Shaping a minibinder against a bacterial DUF192 protein

The target was a DUF192 domain-containing protein from bacteria, possibly a single domain of a longer chain. Its site lay across several strands and the adjoining loops, offering nonpolar side chains, exposed backbone and a cluster of arginines.

Target sequence: MTMRFDAVVSVRFLQSAEGGRRTDIVGQVYACPLFVAGRVFACRVLLQEGRAVLGESYELPVAFLFPEDALAVANVGEGVSLWEGRTIARGRILRVAWRRLQE

Starting binder, a helical protein of 75 residues: NPPPSSLLFADDDEDFEEILRSLFSNMRSHPHYGEEAREMMRDMLENFEDNYGDDPEDREKLEIFKEVFREFLNQ

Modelled complex:
Amino acid sequence: MTMRFDAVVSVRFLQSAEGGRRTDIVGQVYACPLFVAGRVFACRVLLQEGRAVLGESYELPVAFLFPEDALAVANVGEGVSLWEGRTIARGRILRVAWRRLQE
Amino acid sequence: NPPPSSLLFADDDEDFEEILRSLFSNMRSHPHYGEEAREMMRDMLENFEDNYGDDPEDREKLEIFKEVFREFLNQ
């Protein structure tokens, strides 16, 4: 199944001792809030390996719930973080897909 | 004129409820709000439940999430 994505982020999942998640993420698709440019957006990230191990870094494709809102501020090199009531991963935007400024 | 502070949130625990309400409010008021947005909210709650432990702090945050979730999903 090909999942459409709007950006790719490079993030490291924080260890539990760093205040991150208590357990690894298991699954191919993971929904969470994403912070970029001081704003928060709902998204799904693709875990191509079927998991995200705490402390490890990944290049994750991201599909935003409302791409037009997020892509208005999500530029390559911008810092990002994933959030579950606390920061669970930190990194930056590596790439953005074609903008969907038109319908 | 307090709206700008909601755009400067990061990962401050003091602002957990405020961040969550801002997120859900933006989703709920979006012109494309619909079933996919509601599914996203449910998926995020499930992820929170999977990650949060039994200690009082985590349980308190989970209760807040459920309260906000119920408020925005109308039941």

None of these binders was made or tested; every structure and outcome was computed. At the start, the binder's second and third helices covered the target's P33, V40, A42, F66 and W83, while its D55 and D58 paired with target R22. Each step made several replacements together in the best design so far, called the reference, so no outcome could be pinned on one alone. Replacements always refer to the binder.

The first step, H30N, M40W and N51D, scored above the starting design. In the binder's third helix, methionine 40 had rested on target A42, C43, R44 and L65. Tryptophan kept these, spread onto A31, C32 and P33, and hydrogen-bonded to the C43 backbone. Binder D51 added a salt bridge to target R21 and hydrogen bonds to T23, despite lying near the acidic E84. Binder N30 preserved the histidine's contacts, so the gain probably came from the other two replacements. This design became the reference.

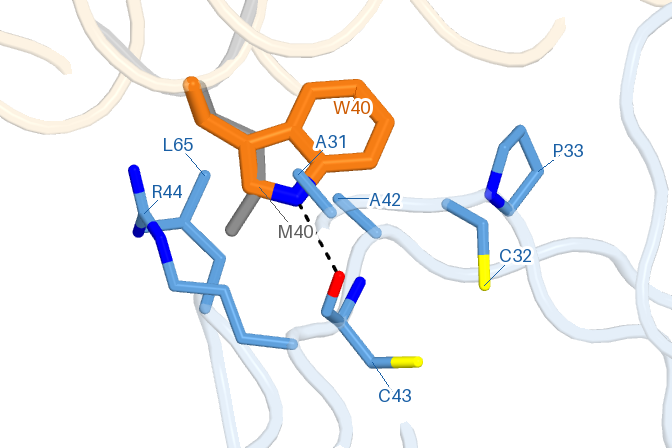
M40W beside target A31, C32, P33, A42, C43, R44 and L65, with the old side chain gray, the new one orange and target residues blue. These views use one predicted model apiece and draw its polar contacts as dashes; a bond that most other predictions lack is treated as absent in the text.

The calculation strongly disfavored the next step, N30V, A37W, W40L and F48Y. Leucine 40 reached only target A42 and R44 and, lacking a side-chain donor, could not keep the bond to the C43 backbone. Binder V30 lost the hydrogen bond to target D69, while W37 and Y48 found no new partners. Shrinking position 40 was a plausible contributor, and the reference stood.

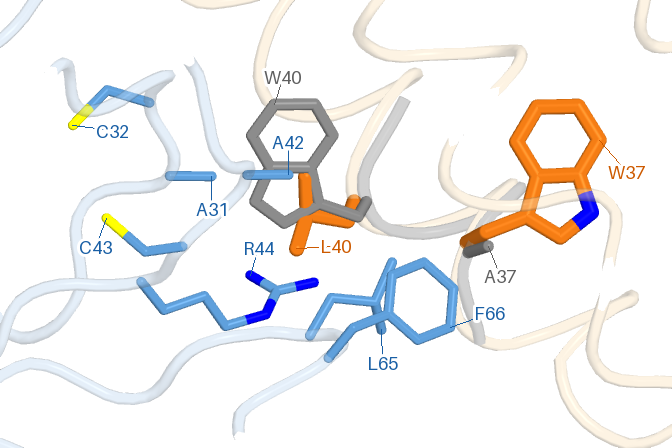
W40L and A37W near target A31, C32, A42, C43, R44, L65 and F66.

N26Q, N30H, Y33M and F48M together were superior by the score. In the second helix, asparagine 26 had made no lasting contact; the longer glutamine hydrogen-bonded to the target's V40 backbone and lay against F66. Binder M33 also settled onto F66, which tyrosine had only grazed. These gains apparently outweighed binder H30 losing the bond to target D69 and binder M48 losing touch with target G85. All four replacements were carried into the new reference.

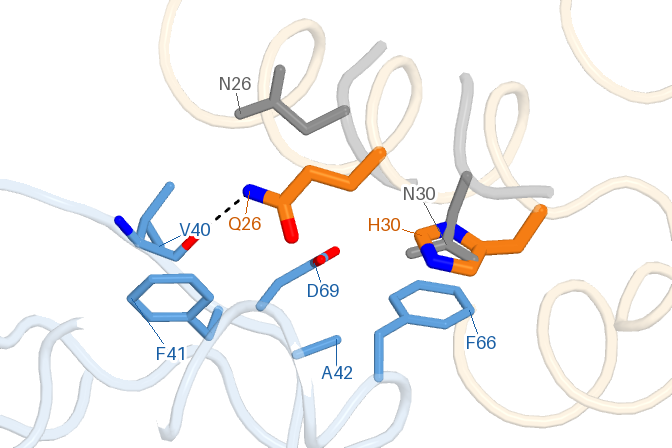
N30H and N26Q with target V40, F41, A42, F66 and D69.

A step combining M44F, Y52A and F65H scored below that reference. Binder Y52, in the loop after the third helix, had bonded to the target's E84 backbone and leaned on R86; alanine did neither. Binder D58 and K61 also lost their links to that target loop, suggesting that the tyrosine helped organize the region. Binder F44 retained the methionine's contacts, and position 65 stayed off the interface.

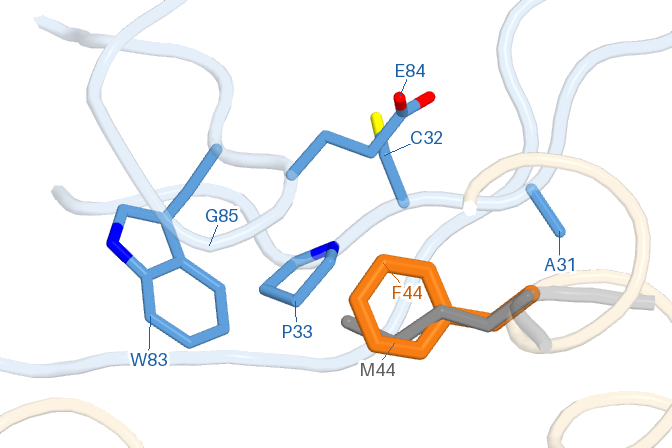
M44F among target A31, C32, P33, W83, E84 and G85.

D43L, N47R and D51N were expected to reduce affinity. Binder D43 had formed a salt bridge with target R44, and D51 with target R21 and, in this reference, R86. The neutral replacements gave up those pairings. Binder R47 traded a bond to the target's A31 backbone for bonds to V26 and V29. Removing acids while adding an arginine probably suited this arginine-rich site poorly.

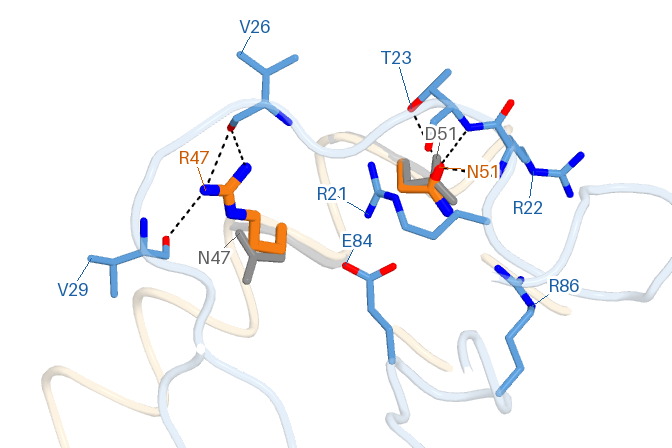
D51N and N47R near target R21, R22, T23, V26, V29, E84 and R86.

With F16R, Q26D, E36S and M48P, the design scored far below the reference. No reliable bound arrangement emerged, so there were no new contacts to read. On general grounds, arginine was a poor substitute for a ring lying on target W83 and G85, aspartate lacked glutamine's hydrogen-bond donor, and proline could have disrupted the third helix.

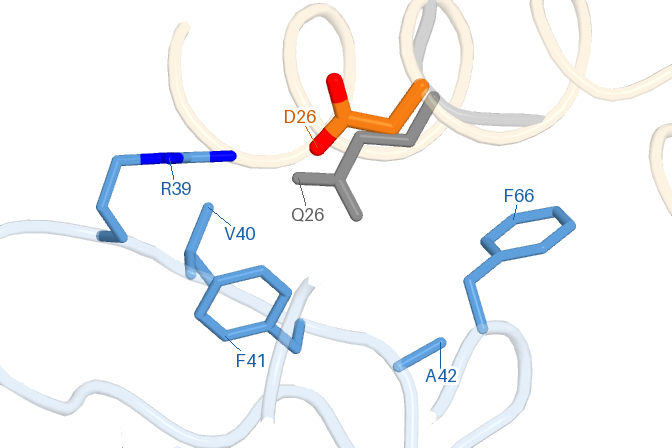
Q26D with target R39, V40, F41, A42 and F66.

The step F9Y, D11S, F16L and K61H was markedly inferior by the score. Leucine 16, in the second helix, still met target W83 but no longer G85, and histidine 61 lost the lysine's hydrogen bond to the G85 backbone. Positions 9 and 11 made little contact before or after. A weaker hold on this target loop may explain the drop, although binder F65 gained contact there.

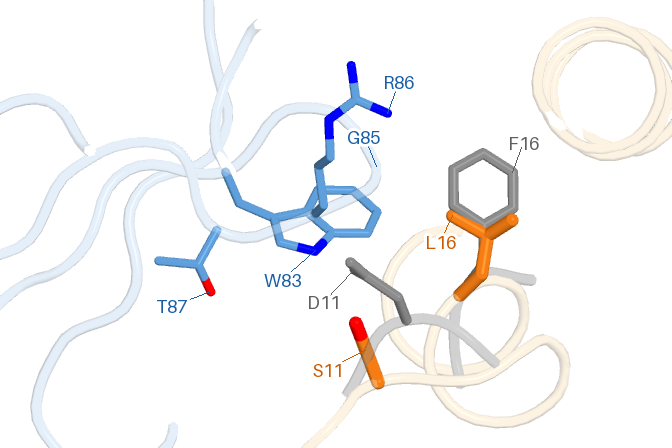
F16L and D11S beside target W83, G85, R86 and T87.

L23Y, M48L, Y52F and D55Q were heavily disfavored by the calculation. Tyrosine 23 touched the same target residues as leucine, P33, V40, F41 and A42, but binder W40 lost target A31 and C32, perhaps crowded by the larger ring. Without the hydroxyl, binder F52 no longer bonded to the target's E84 backbone, and neutral Q55 surrendered the salt bridge to target R22. Even modest chemical changes could thus remove specific interactions.

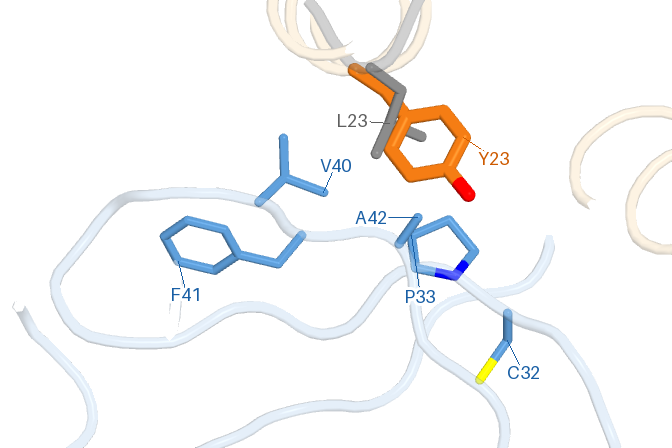
L23Y against target C32, P33, V40, F41 and A42.

Lower affinity was predicted for F16L, D51E and D58Y. Leucine 16 again lost target G85. Glutamate 51 stayed well connected, forming salt bridges with target R21 and R22, though not R86. Tyrosine 58, in the fourth helix, gave up the aspartate's bridges to target R22 and R86 for glancing contacts. The cost may therefore have lain more at positions 16 and 58 than at 51.

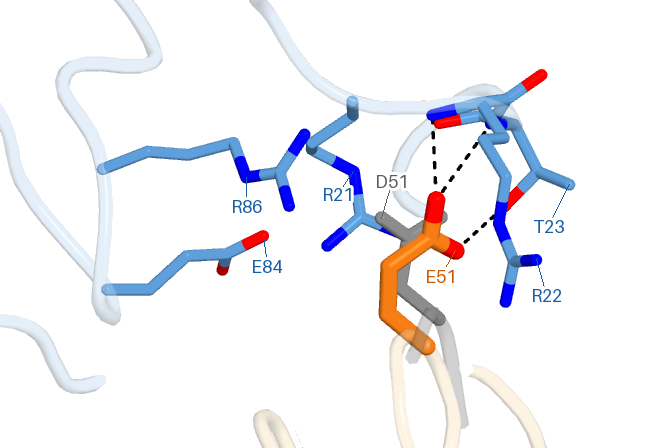
D51E among target R21, R22, T23, E84 and R86.

F16M, L23F, H30W and D51A left the design far inferior by the score. Alanine 51 kept only a contact with target R21, shedding the aspartate's salt bridges and hydrogen bonds, which was the most evident loss. Phenylalanine 23 missed target P33, and the nearby binder I19 and Q26 lost their links to target V40. Binder M16 and W30 kept their predecessors' partners.

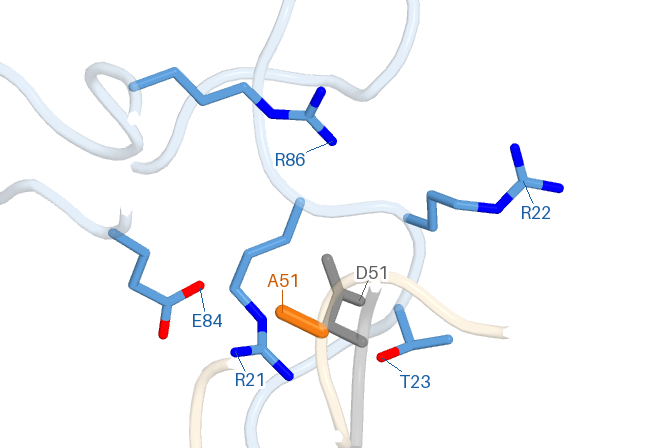
D51A with target R21, R22, T23, E84 and R86.

The calculation disfavored L8E, F9M, W40M and Y52A. Returning to methionine 40 removed the bond to the target's C43 backbone and the reach over A31, C32 and P33, although binder M44 partly filled in. Alanine 52 again let go of target E84 and R86. Positions 8 and 9, in the first helix, lost only faint contacts, so the missing aromatic side chains at 40 and 52 were likelier causes.

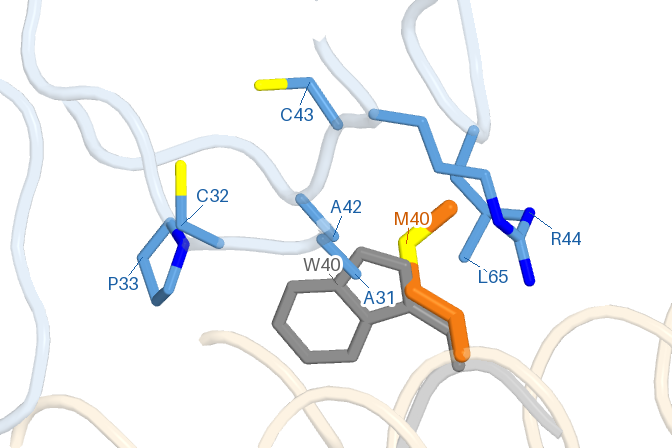
W40M beside target A31, C32, P33, A42, C43, R44 and L65.

D11G, L23S, M44F and M48R scored below the reference. Serine 23 bonded to the target's V40 backbone but abandoned P33, F41 and A42. Binder F44 spread onto target A31, C32 and E84, binder R48 bonded to the target's E84 backbone, and position 11 remained out of contact. The binder also shifted on the target, complicating interpretation, but the new contacts apparently did not repay the lost leucine packing.

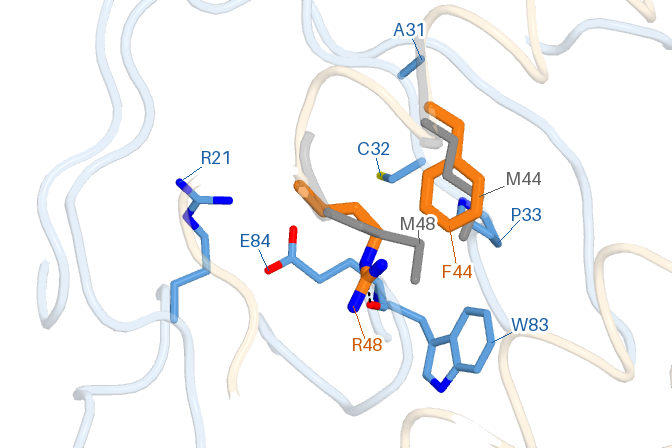
M44F and M48R near target R21, A31, C32, P33, W83 and E84.

A large reduction in affinity was expected from L8Q, L23N and M27K. Asparagine 23 retained only target A42, bonding to its backbone, and binder W40 slipped off target A31, C32 and P33. Lysine 27 merely brushed target F66, where methionine had packed, and position 8 stayed peripheral. Polar side chains seemed ill suited to this nonpolar stretch of the second helix.

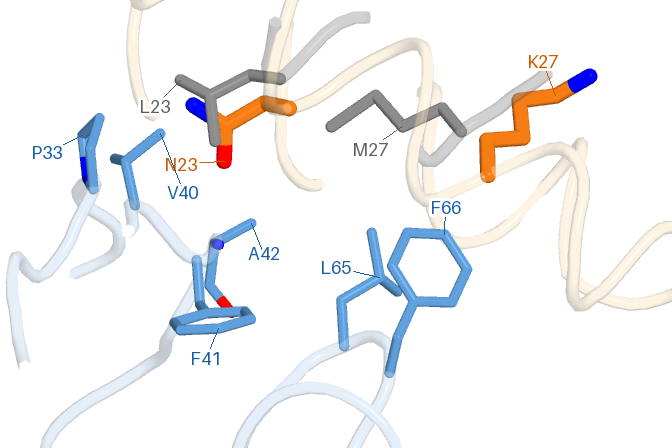
L23N and M27K with target P33, V40, F41, A42, L65 and F66.

F9Q, D11E, H30I and D55W proved inferior by the score. Tryptophan 55 lay against target R22 but could not supply the aspartate's salt bridge, a possible source of the decline. Isoleucine 30 still met target F66, though binder Q26 no longer did. Neither binder Q9 nor E11 engaged the target.

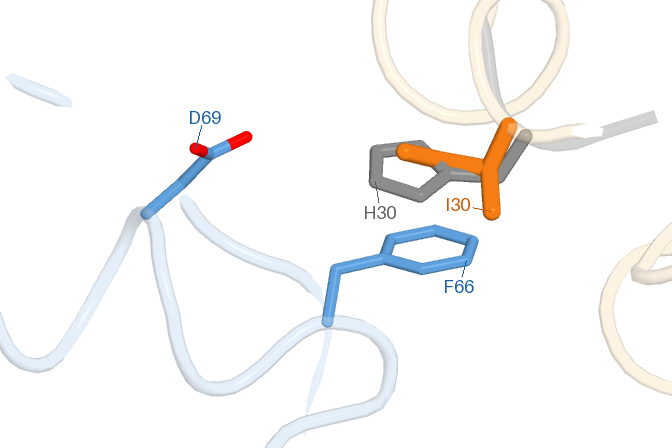
H30I next to target F66 and D69.

The combination L20M, L23F, A37I and D55E was disfavored by the calculation. Binder M20 still only grazed target W83, F23 kept the leucine's partners, E55 preserved the bridge to target R22, and I37 gained contact with target F66. These contacts did not explain the result.

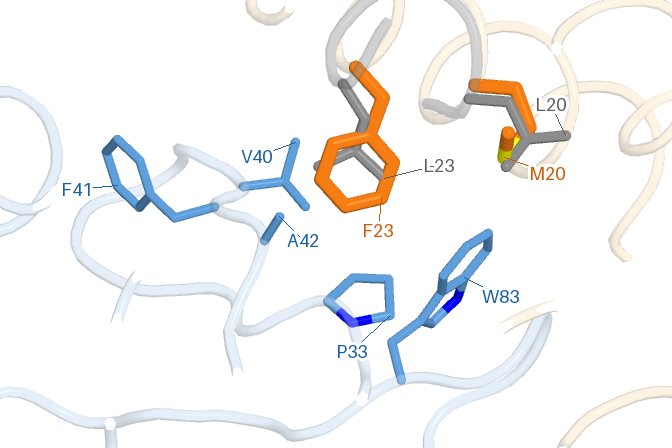
L23F and L20M near target P33, V40, F41, A42 and W83.

L8A, F9E, H30Y and Y52R scored below the reference. Tyrosine 30 stayed on target F66 and restored a hydrogen bond to D69, but binder Q26 lost F66. Arginine 52 forfeited the tyrosine's hold on target E84 and R86 and brought positive charge near R22, plausibly outweighing that gain. Positions 8 and 9 lost their slight contacts.

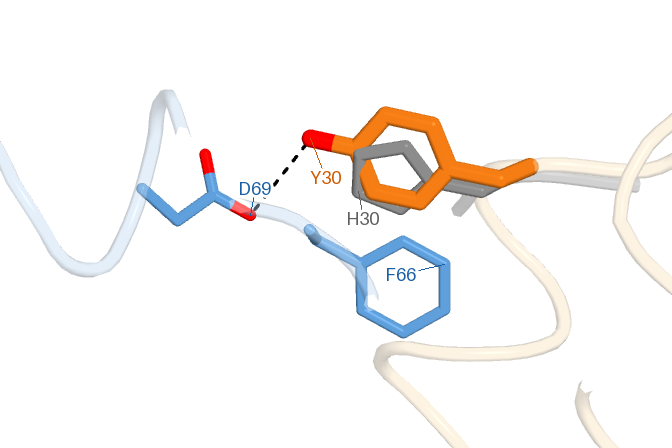
H30Y with target F66 and D69.

The best design overall was the reference from the third step, which scored above the start and had a confidently predicted interface. It carried N26Q, Y33M, M40W, F48M and N51D, with position 30 back at histidine.

Final binder: NPPPSSLLFADDDEDFEEILRSLFSQMRSHPHMGEEAREWMRDMLENMEDDYGDDPEDREKLEIFKEVFREFLNQ

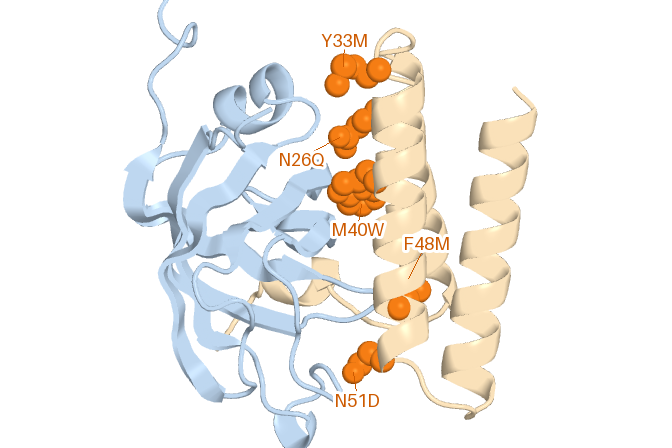
The whole final complex, with the target pale blue, the binder pale orange and side chains that differ from the start as orange spheres.

As far as these grouped replacements could show, the predictions favored a nonpolar center: tryptophan at binder position 40, covering target A31 to P33 and bonding to the C43 backbone; leucine at 23, over target P33 and V40 to A42; and binder F16, I19 and M44 around target W83. They also favored binder M27, H30 and M33 against target F66, with glutamine at 26 reaching the target's V40 backbone. A bond to target D69 appeared dispensable.

Around that center, the predictions favored acids at binder 43, 51, 55 and 58, facing target R44, R21, R22 and R86, with binder Y52 and K61 bonding to the target backbone at E84 and G85. The changes to avoid, each seen only alongside others, were neutralizing those acids, shrinking position 40, replacing F16 or Y52, putting polar or aromatic residues at 23, and introducing proline into the third helix.